Scientist: The target is ribosomal-protein-S18p-alanine acetyltransferase, or possibly one domain of it: MDEQADIDELHWWDLAEVADNDSAIFGPTAWTLSYYWAVRAQAGTVMFAARTPTSALAGWIVMSAAGGEADVMTIATTEEGRGQGIARRLLQAGVDWAAKTGAEAVHLEVDEHNEPALGLYRSFGFSEWGRRPDYYPGADAILMRFRP

The starting design is a 71-residue minibinder: MKKTKKERLLEDLLRKFLEIAKDNLPPETIARFQKRFRAAKTLAEKYDILGRAMFEAARVIVKKEPGPRRN

Predicted structure:
């Protein structure tokens, strides 16, 4: 019997665990704990996490919104969260939040070689609208947009 | 005496805050924080003091640590 992960807003005290997982996943491009705190303190941001029934961190998303537009600042799943649709659920939570702020569009950047993420975003309804050369080490960013 | 999960988390968060603060805040600011933190009588008060210190420090720290957006 599969149990569904719970999605809730992160508290400031959760961010040390998030930053540790960020480091394990992203290595040299990881966000630091101090950066997570700084983003959490900014107006117009929200952070959600998904947790397994045993409270293991399964994934998280960071959103920002300003000026009628929103951004996915980062989204990640842990090994515990892979293969369970958690990224899609986090993205839905982020898009729902963005809509409540009045955002007319949600934007993101994704590594051109990140095929699983591209597949998720396309199937969710994001469309490519541009490209930023050499934004990532050895790769362009694909600029994508979703209009709720 | 066994520490609770919340007490162990607070200790870890305090250590991480002091590491970050050492490189980003004046020593006298850190000393004032430590004095207030030590004087707190309850775990709830200690969490409150640390949380406020982290939010106050965040405004200084954001100028020094730009992170790229990722996906």
């Amino acid at each position: 019997m599969d149990e569904q992960a719970d999605i809730d807003e992160l508290h400031w005290w959760d961010l040390a665990e998030v930053a540790d997982n960020d480091s394990a996943i992203f290595g040299p491009t990881a966000w630091t704990l101090s950066y997570y705190w700084a983003v959490r303190a900014q107006a117009g941001t929200v952070m959600f996490a998904a947790r397994t029934p045993t409270s293991a961190l399964a994934g998280w998303i960071v959103m920002s919104a300003a000026g009628g537009e929103a951004d996915v600042m980062t989204i990640a799943t842990t090994e515990e969260g892979r293969g369970q649709g958690i990224a899609r659920r986090l993205l839905q939570a982020g898009v729902d939040w963005a809509a409540k702020t009045g955002a007319e569009a949600v934007h993101l950047e994704v590594d051109e070689h990140n095929e699983p993420a591209l597949g998720l975003y396309r199937s969710f309804g994001f469309s490519e609208w541009g490209r930023r050369p050499d934004y990532y080490p050895g790769a362009d960013a694909i600029l994508m947009r979703f209009r709720p | 005496m066994k520490k609770t999960k919340k007490e162990r988390l607070l200790e870890d968060l305090l250590r991480k805050f002091l590491e970050i603060a050492k490189d980003n805040l004046p020593p006298e600011t850190i000393a004032r924080f430590q004095k207030r933190f030590r004087a707190a009588k309850t775990l709830a008060e200690k969490y409150d003091i640390l949380g406020r210190a982290m939010f106050e420090a965040a405004r200084v720290i954001v100028k020094k640590e730009p992170g790229p957006r990722r996906n």

How does it sit on the target?

Colleague: The prediction cannot place it reliably. All the structures and outcomes here are computed, not measured, and come from assessing the interface in predicted complexes.

Scientist: The first trial changes the binder's A to G at position 58, in helix 3, and P to R at position 68, in a loop. What happens?

Colleague: With no settled starting pose, neither old residue has contacts to describe. Predicted binding is stronger, and this becomes the running best. G58 grazes the target's W37, A38 and A41, while R68 rests against target Y35 and hydrogen-bonds to it through its own backbone. Glycine may allow a closer approach, and replacing proline frees a backbone NH, but neither mutation can be credited alone.

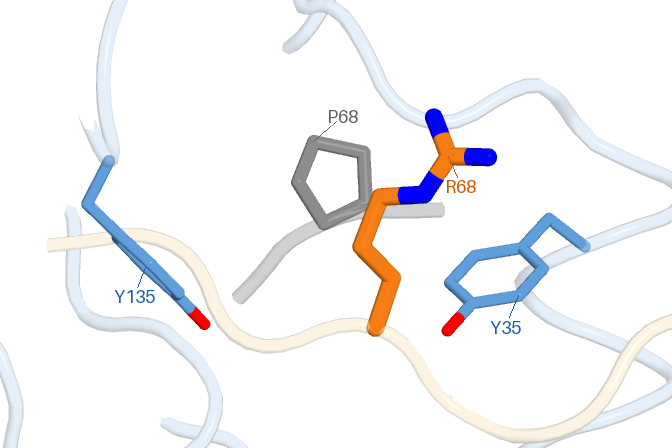
P to R at position 68 is shown with target Y35 and Y135, with the old side chain gray, the new one orange and target residues blue. Dashes in these pictures mark polar contacts in a single prediction; some don't hold up in repeat predictions, and the text doesn't count them.

Scientist: What about F to L at position 17, in helix 1?

Colleague: F17 lies against target W37. The variant underperforms in silico and has no dependable pose. Leucine probably cannot match the broad ring surface that phenylalanine offers tryptophan, so F17 stays.

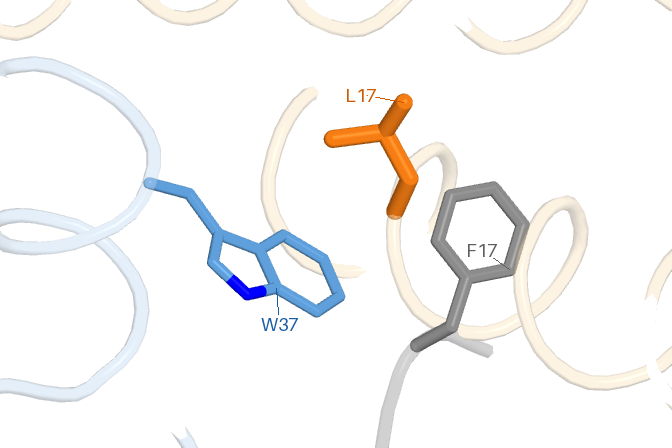
F to L at position 17 is shown with target W37.

Scientist: And A to E at position 57, in helix 3?

Colleague: A57 also touches target W37. Predicted affinity is lower, and the placement becomes uncertain. A longer, charged side chain likely fits poorly where a methyl group meets the ring. Alanine is kept.

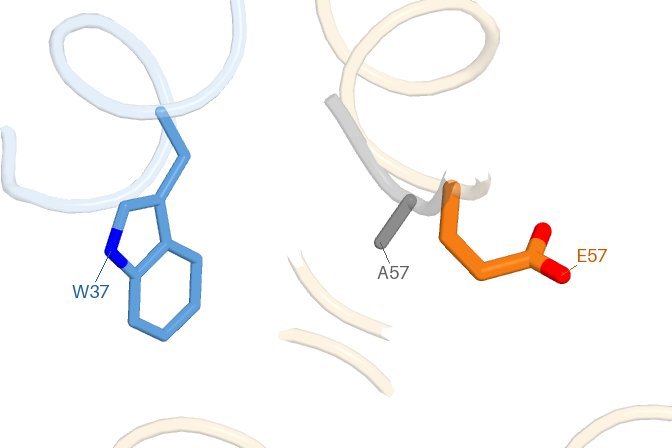
A to E at position 57 appears beside target W37.

Scientist: How does I to T at position 61, on the same helix, fare?

Colleague: I61 sits against the target's S34 and A38. The mutation is predicted to be harmful and is dropped. No clear pose emerges, perhaps because the smaller, polar threonine supplies too little hydrophobic surface.

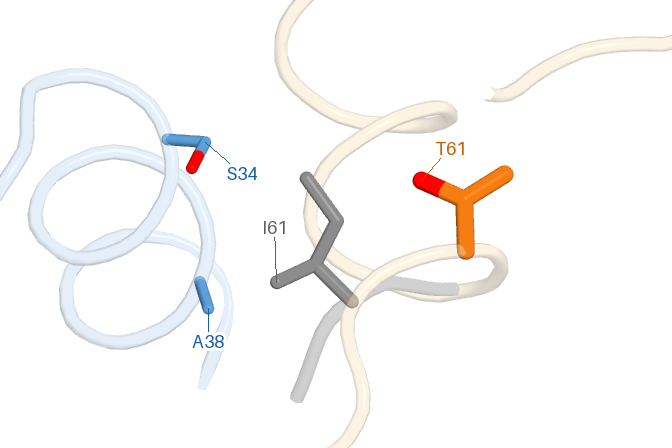
I to T at position 61 is drawn with target S34 and A38.

Scientist: What does M to Q at position 54, also in helix 3, do?

Colleague: M54 contacts the target's W12 and W37. Predicted binding is much stronger, making this the running best. Q54 still lies against both tryptophans and adds hydrogen bonds to W37 and the backbone of W12. Glutamine has roughly methionine's reach, and its amide seems to satisfy polar groups in this aromatic patch.

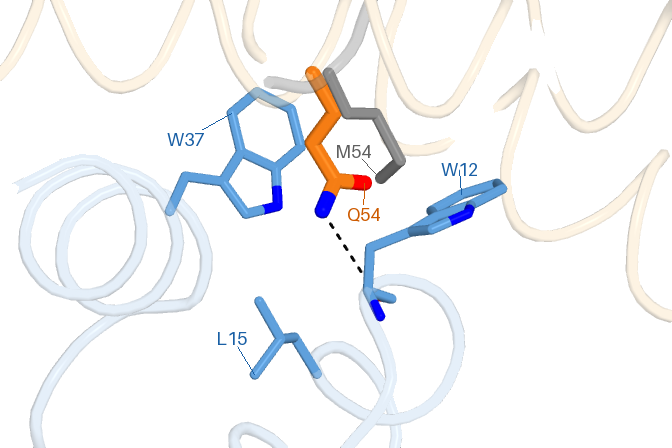
M to Q at position 54 is shown with target W12, L15 and W37.

Scientist: What about I to A at position 61?

Colleague: In the running best, I61 now leans on target W37. Predicted affinity is far lower, and the binder cannot be placed reliably. As with threonine, lost hydrophobic bulk is a plausible cause. Isoleucine stays.

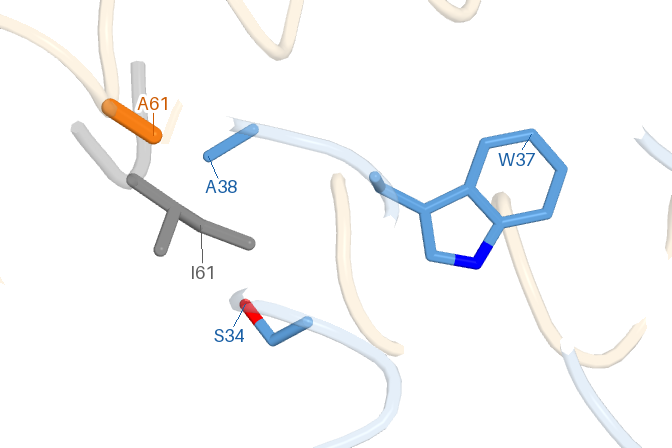
I to A at position 61 appears with target S34, W37 and A38.

Scientist: Suppose I to F at position 20, in helix 1, comes with Q to F at position 54?

Colleague: I20 meets the target's L33, S34 and W37, while Q54 touches and hydrogen-bonds to both tryptophans. The pair underperforms badly in silico, has no settled pose and is dropped. Phenylalanine cannot make the amide's hydrogen bonds, and either ring might crowd the interface, but their effects cannot be separated.

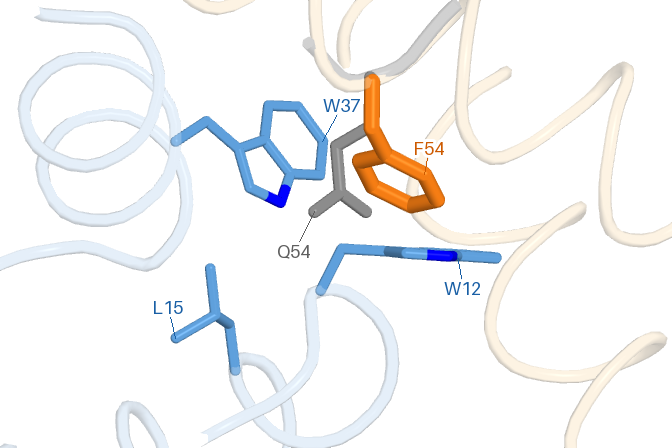
Q to F at position 54 is drawn with target W12, L15 and W37.

Scientist: What follows from R to G at position 59, in helix 3?

Colleague: R59 rests on target A41. Predicted binding is much weaker, with no trustworthy placement, so arginine stays. Removing the side chain may cost that contact and loosen the helix.

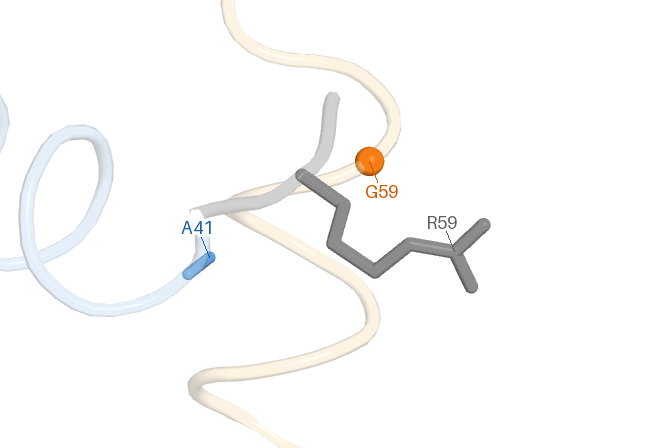
R to G at position 59 is shown with target A41, with the variant laid onto the earlier design's pose.

Scientist: And R to L at position 59?

Colleague: The same contact with target A41 is at stake. This is predicted to be very harmful too, and the pose is again unresolved. Leucine suits helices, so flexibility alone cannot explain both results. Arginine, which is kept, may matter for its length or charge, though the contacts don't show why.

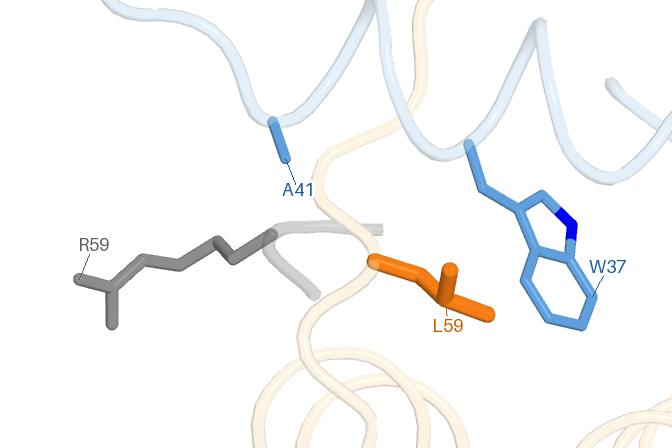
R to L at position 59 is shown with target W37 and A41, with the variant overlaid on the earlier design's pose.

Scientist: What about N to E at position 71, at the tip of the terminal loop?

Colleague: N71 brushes a spread of target residues, including E109, V110, Y121 and Y136. Predicted affinity is lower, so asparagine remains. E71 only skims the target's F26, E109 and N114, and repulsion from E109 may contribute.

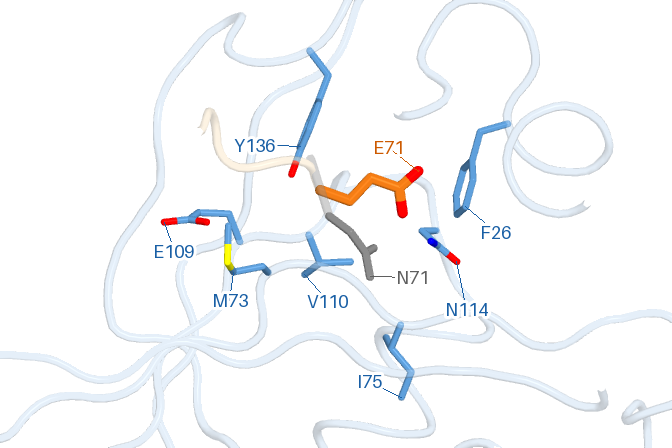
N to E at position 71 appears with target F26, M73, I75, E109, V110, N114 and Y136.

Scientist: How does R to L at position 69, in that loop, compare?

Colleague: R69 lightly touches the target's M73, Y135 and Y136. Predicted binding is about the same, and the running best stands. L69 grazes target T29, Y135 and Y136, apparently trading one loose arrangement for another.

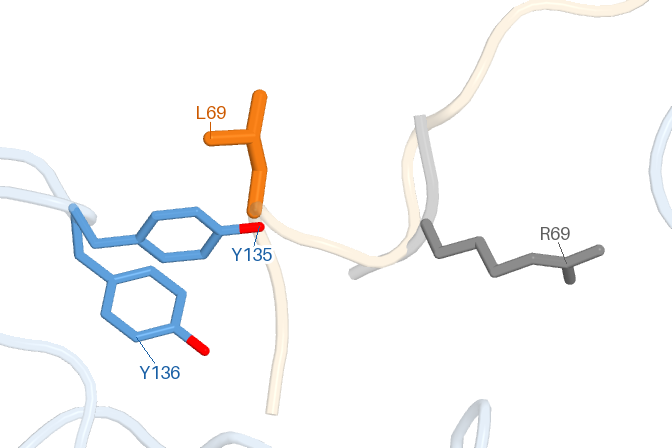
R to L at position 69 is shown with target Y135 and Y136, with the old binder laid onto the new pose.

Scientist: And R to Y at position 69?

Colleague: Arginine starts with those same faint contacts. The mutation is predicted to be harmless, but offers no gain and is not kept. The pose shifts: Y69 meets target I75 and makes a backbone hydrogen bond to target N114, while binder R68 gains contact with target F26. The loop seems to have several comparable arrangements.

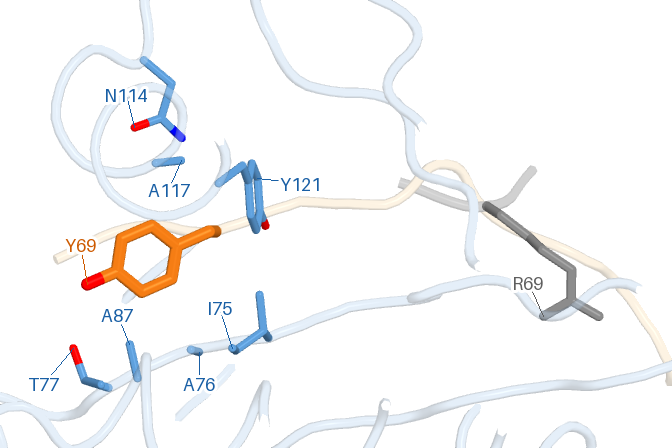
R to Y at position 69 is shown with target residues including I75, N114 and Y121, with the old binder overlaid on the new pose.

Scientist: What does V to A at position 62, in helix 3, do?

Colleague: V62 has no consistent contact with the target. The variant outperforms in silico and becomes the running best. A62 settles against target A38, and binder R70 gains a backbone hydrogen bond to target T74. Alanine is smaller and favors helices more than valine does, which may help seat both helix and loop.

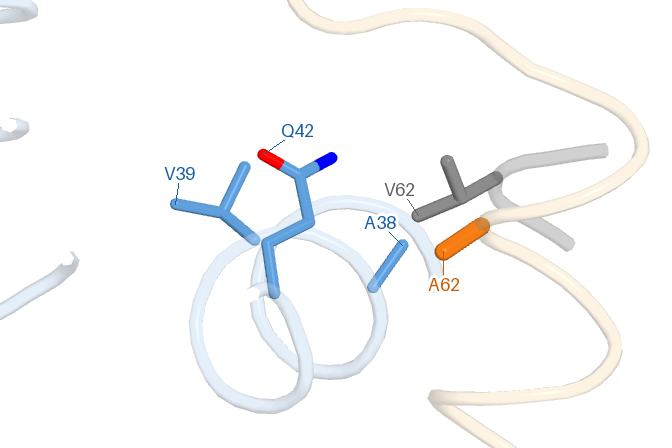
V to A at position 62 is drawn with target A38, V39 and Q42.

Scientist: What about L to F at position 50 with F to S at position 55, both in helix 3?

Colleague: L50 touches target W12, and F55 covers target A41. Predicted affinity is far lower, so neither is kept. F50 still meets W12, but S55 only grazes target R40 and A41. Binder R68 stops resting on target Y35, although binder Q54 regains a hydrogen bond to target W37 that the running best lacks. Losing F55's ring may be costly, but crowding by F50 could also contribute.

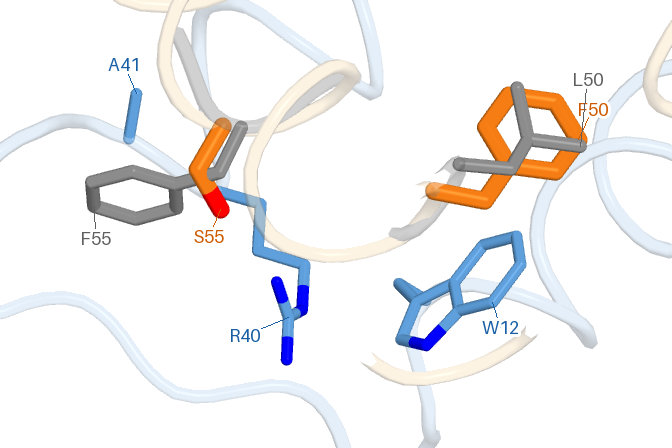
L to F at position 50 and F to S at position 55 appear with target W12, R40 and A41.

Scientist: And Y to F at position 47, in helix 3, with R to F at position 70, in the loop?

Colleague: Y47 lies against the target's W12 and W13. R70 forms a salt bridge with target D22, contacts F26 and W31, and hydrogen-bonds with T29, M73 and T74. Predicted binding is essentially unchanged, and the running best stays. F47 keeps W12, while F70 meets target T29 and Y135. Binder N71 swaps its hydrogen bond to target Y121 for one to D22 and picks up F26 and W31, possibly compensating for the arginine.

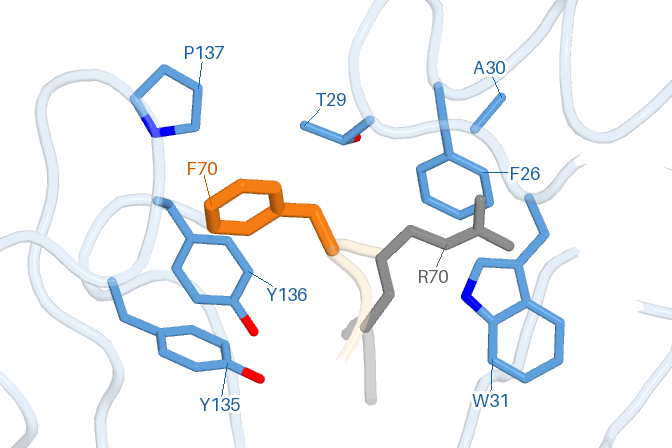
R to F at position 70 is shown with target F26, T29, A30, W31, Y135, Y136 and P137.

Scientist: How about E to K at position 65, in the loop?

Colleague: E65 only brushes the target's Y35 and Q42. The mutation is predicted to be neutral and is not carried forward. K65 finds no lasting target contact, suggesting that charge matters little here.

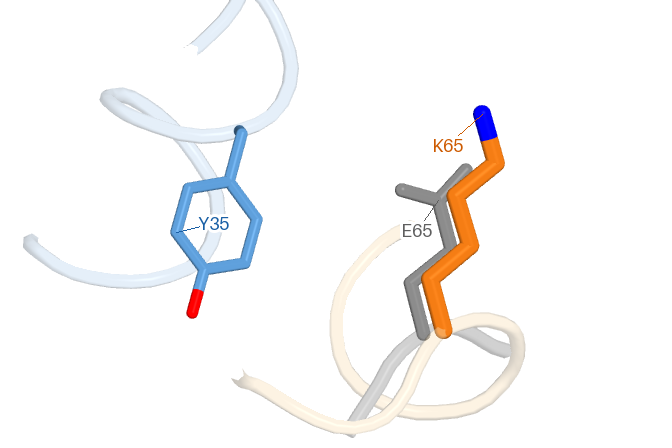
E to K at position 65 appears beside target Y35.

Scientist: What happens with L to M at position 13, in helix 1, plus Y to Q at position 47?

Colleague: Both old residues lie against the target's W12 and W13. Predicted binding is much weaker, and the pair is dropped. M13 keeps both contacts, but Q47 scarcely reaches W12, and binder Q54 loses its hydrogen bond to that residue's backbone. The missing aromatic ring is a plausible cause, though methionine's part is not isolated.

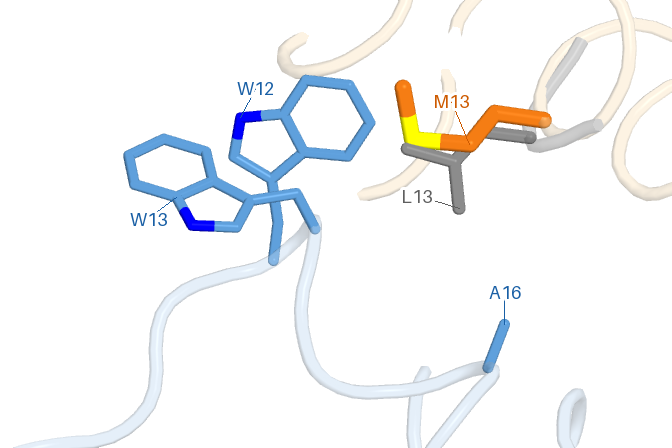
L to M at position 13 is drawn with target W12, W13 and A16.

Scientist: And Y to F at position 47 alone?

Colleague: Y47 again starts against target W12 and W13. Predicted affinity holds about level, so tyrosine stays. F47 retains the W12 contact, suggesting that the hydroxyl is dispensable while a ring remains.

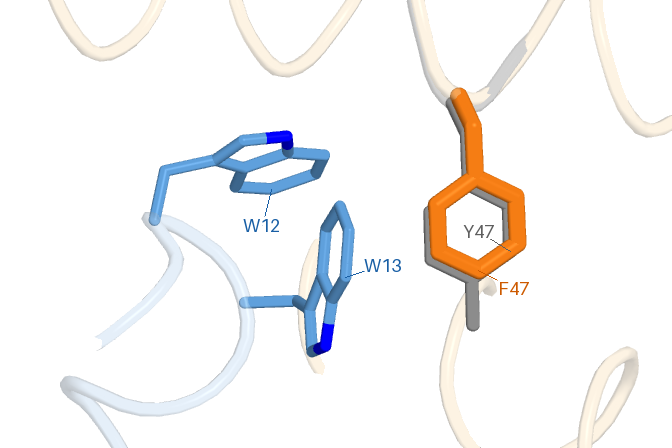
Y to F at position 47 is shown with target W12 and W13.

Scientist: Which design is best overall?

Colleague: The one combining M to Q at position 54, A to G at position 58, V to A at position 62 and P to R at position 68. Its interface is confidently modelled, and its predicted binding is far stronger than the starting design's. Its sequence is: MKKTKKERLLEDLLRKFLEIAKDNLPPETIARFQKRFRAAKTLAEKYDILGRAQFEAGRVIAKKEPGRRRN

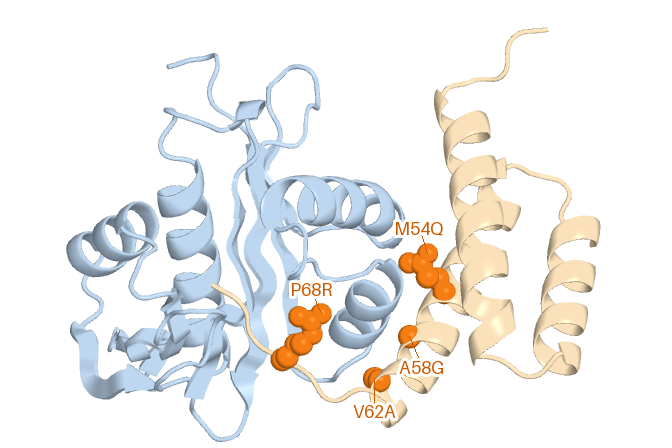
The whole final complex is shown with the target pale blue, the binder pale orange and side chains that differ from the start as orange spheres.

Scientist: So what does this target want from a binder?

Colleague: The predictions favor hydrophobic cover for its tryptophans: binder L9, L13, L50 and an aromatic residue at 47 around target W12 and W13, and binder F17, I20 and a small A57 against target W37. Among these, they favor glutamine at 54, hydrogen-bonding to the target's W12 backbone. Near target A38 and A41, they favor binder F55, R59, a bulky I61 and a small A62, with G58 supported only alongside R68.

The binder's loop adds modelled polar contacts: R68 with target Y35, R69 with target D71 and E109, R70 with target D22 and T74, and N71 with target Y121 and Y136. Even so, positions 65, 69 and 70 appear tolerant of the changes tried. The predictions disfavor glutamate at binder positions 57 or 71, smaller side chains at 17 or 61, and glycine or leucine at 59. They also argue against the paired mutations that remove the amide at 54 or the ring at 47 or 55.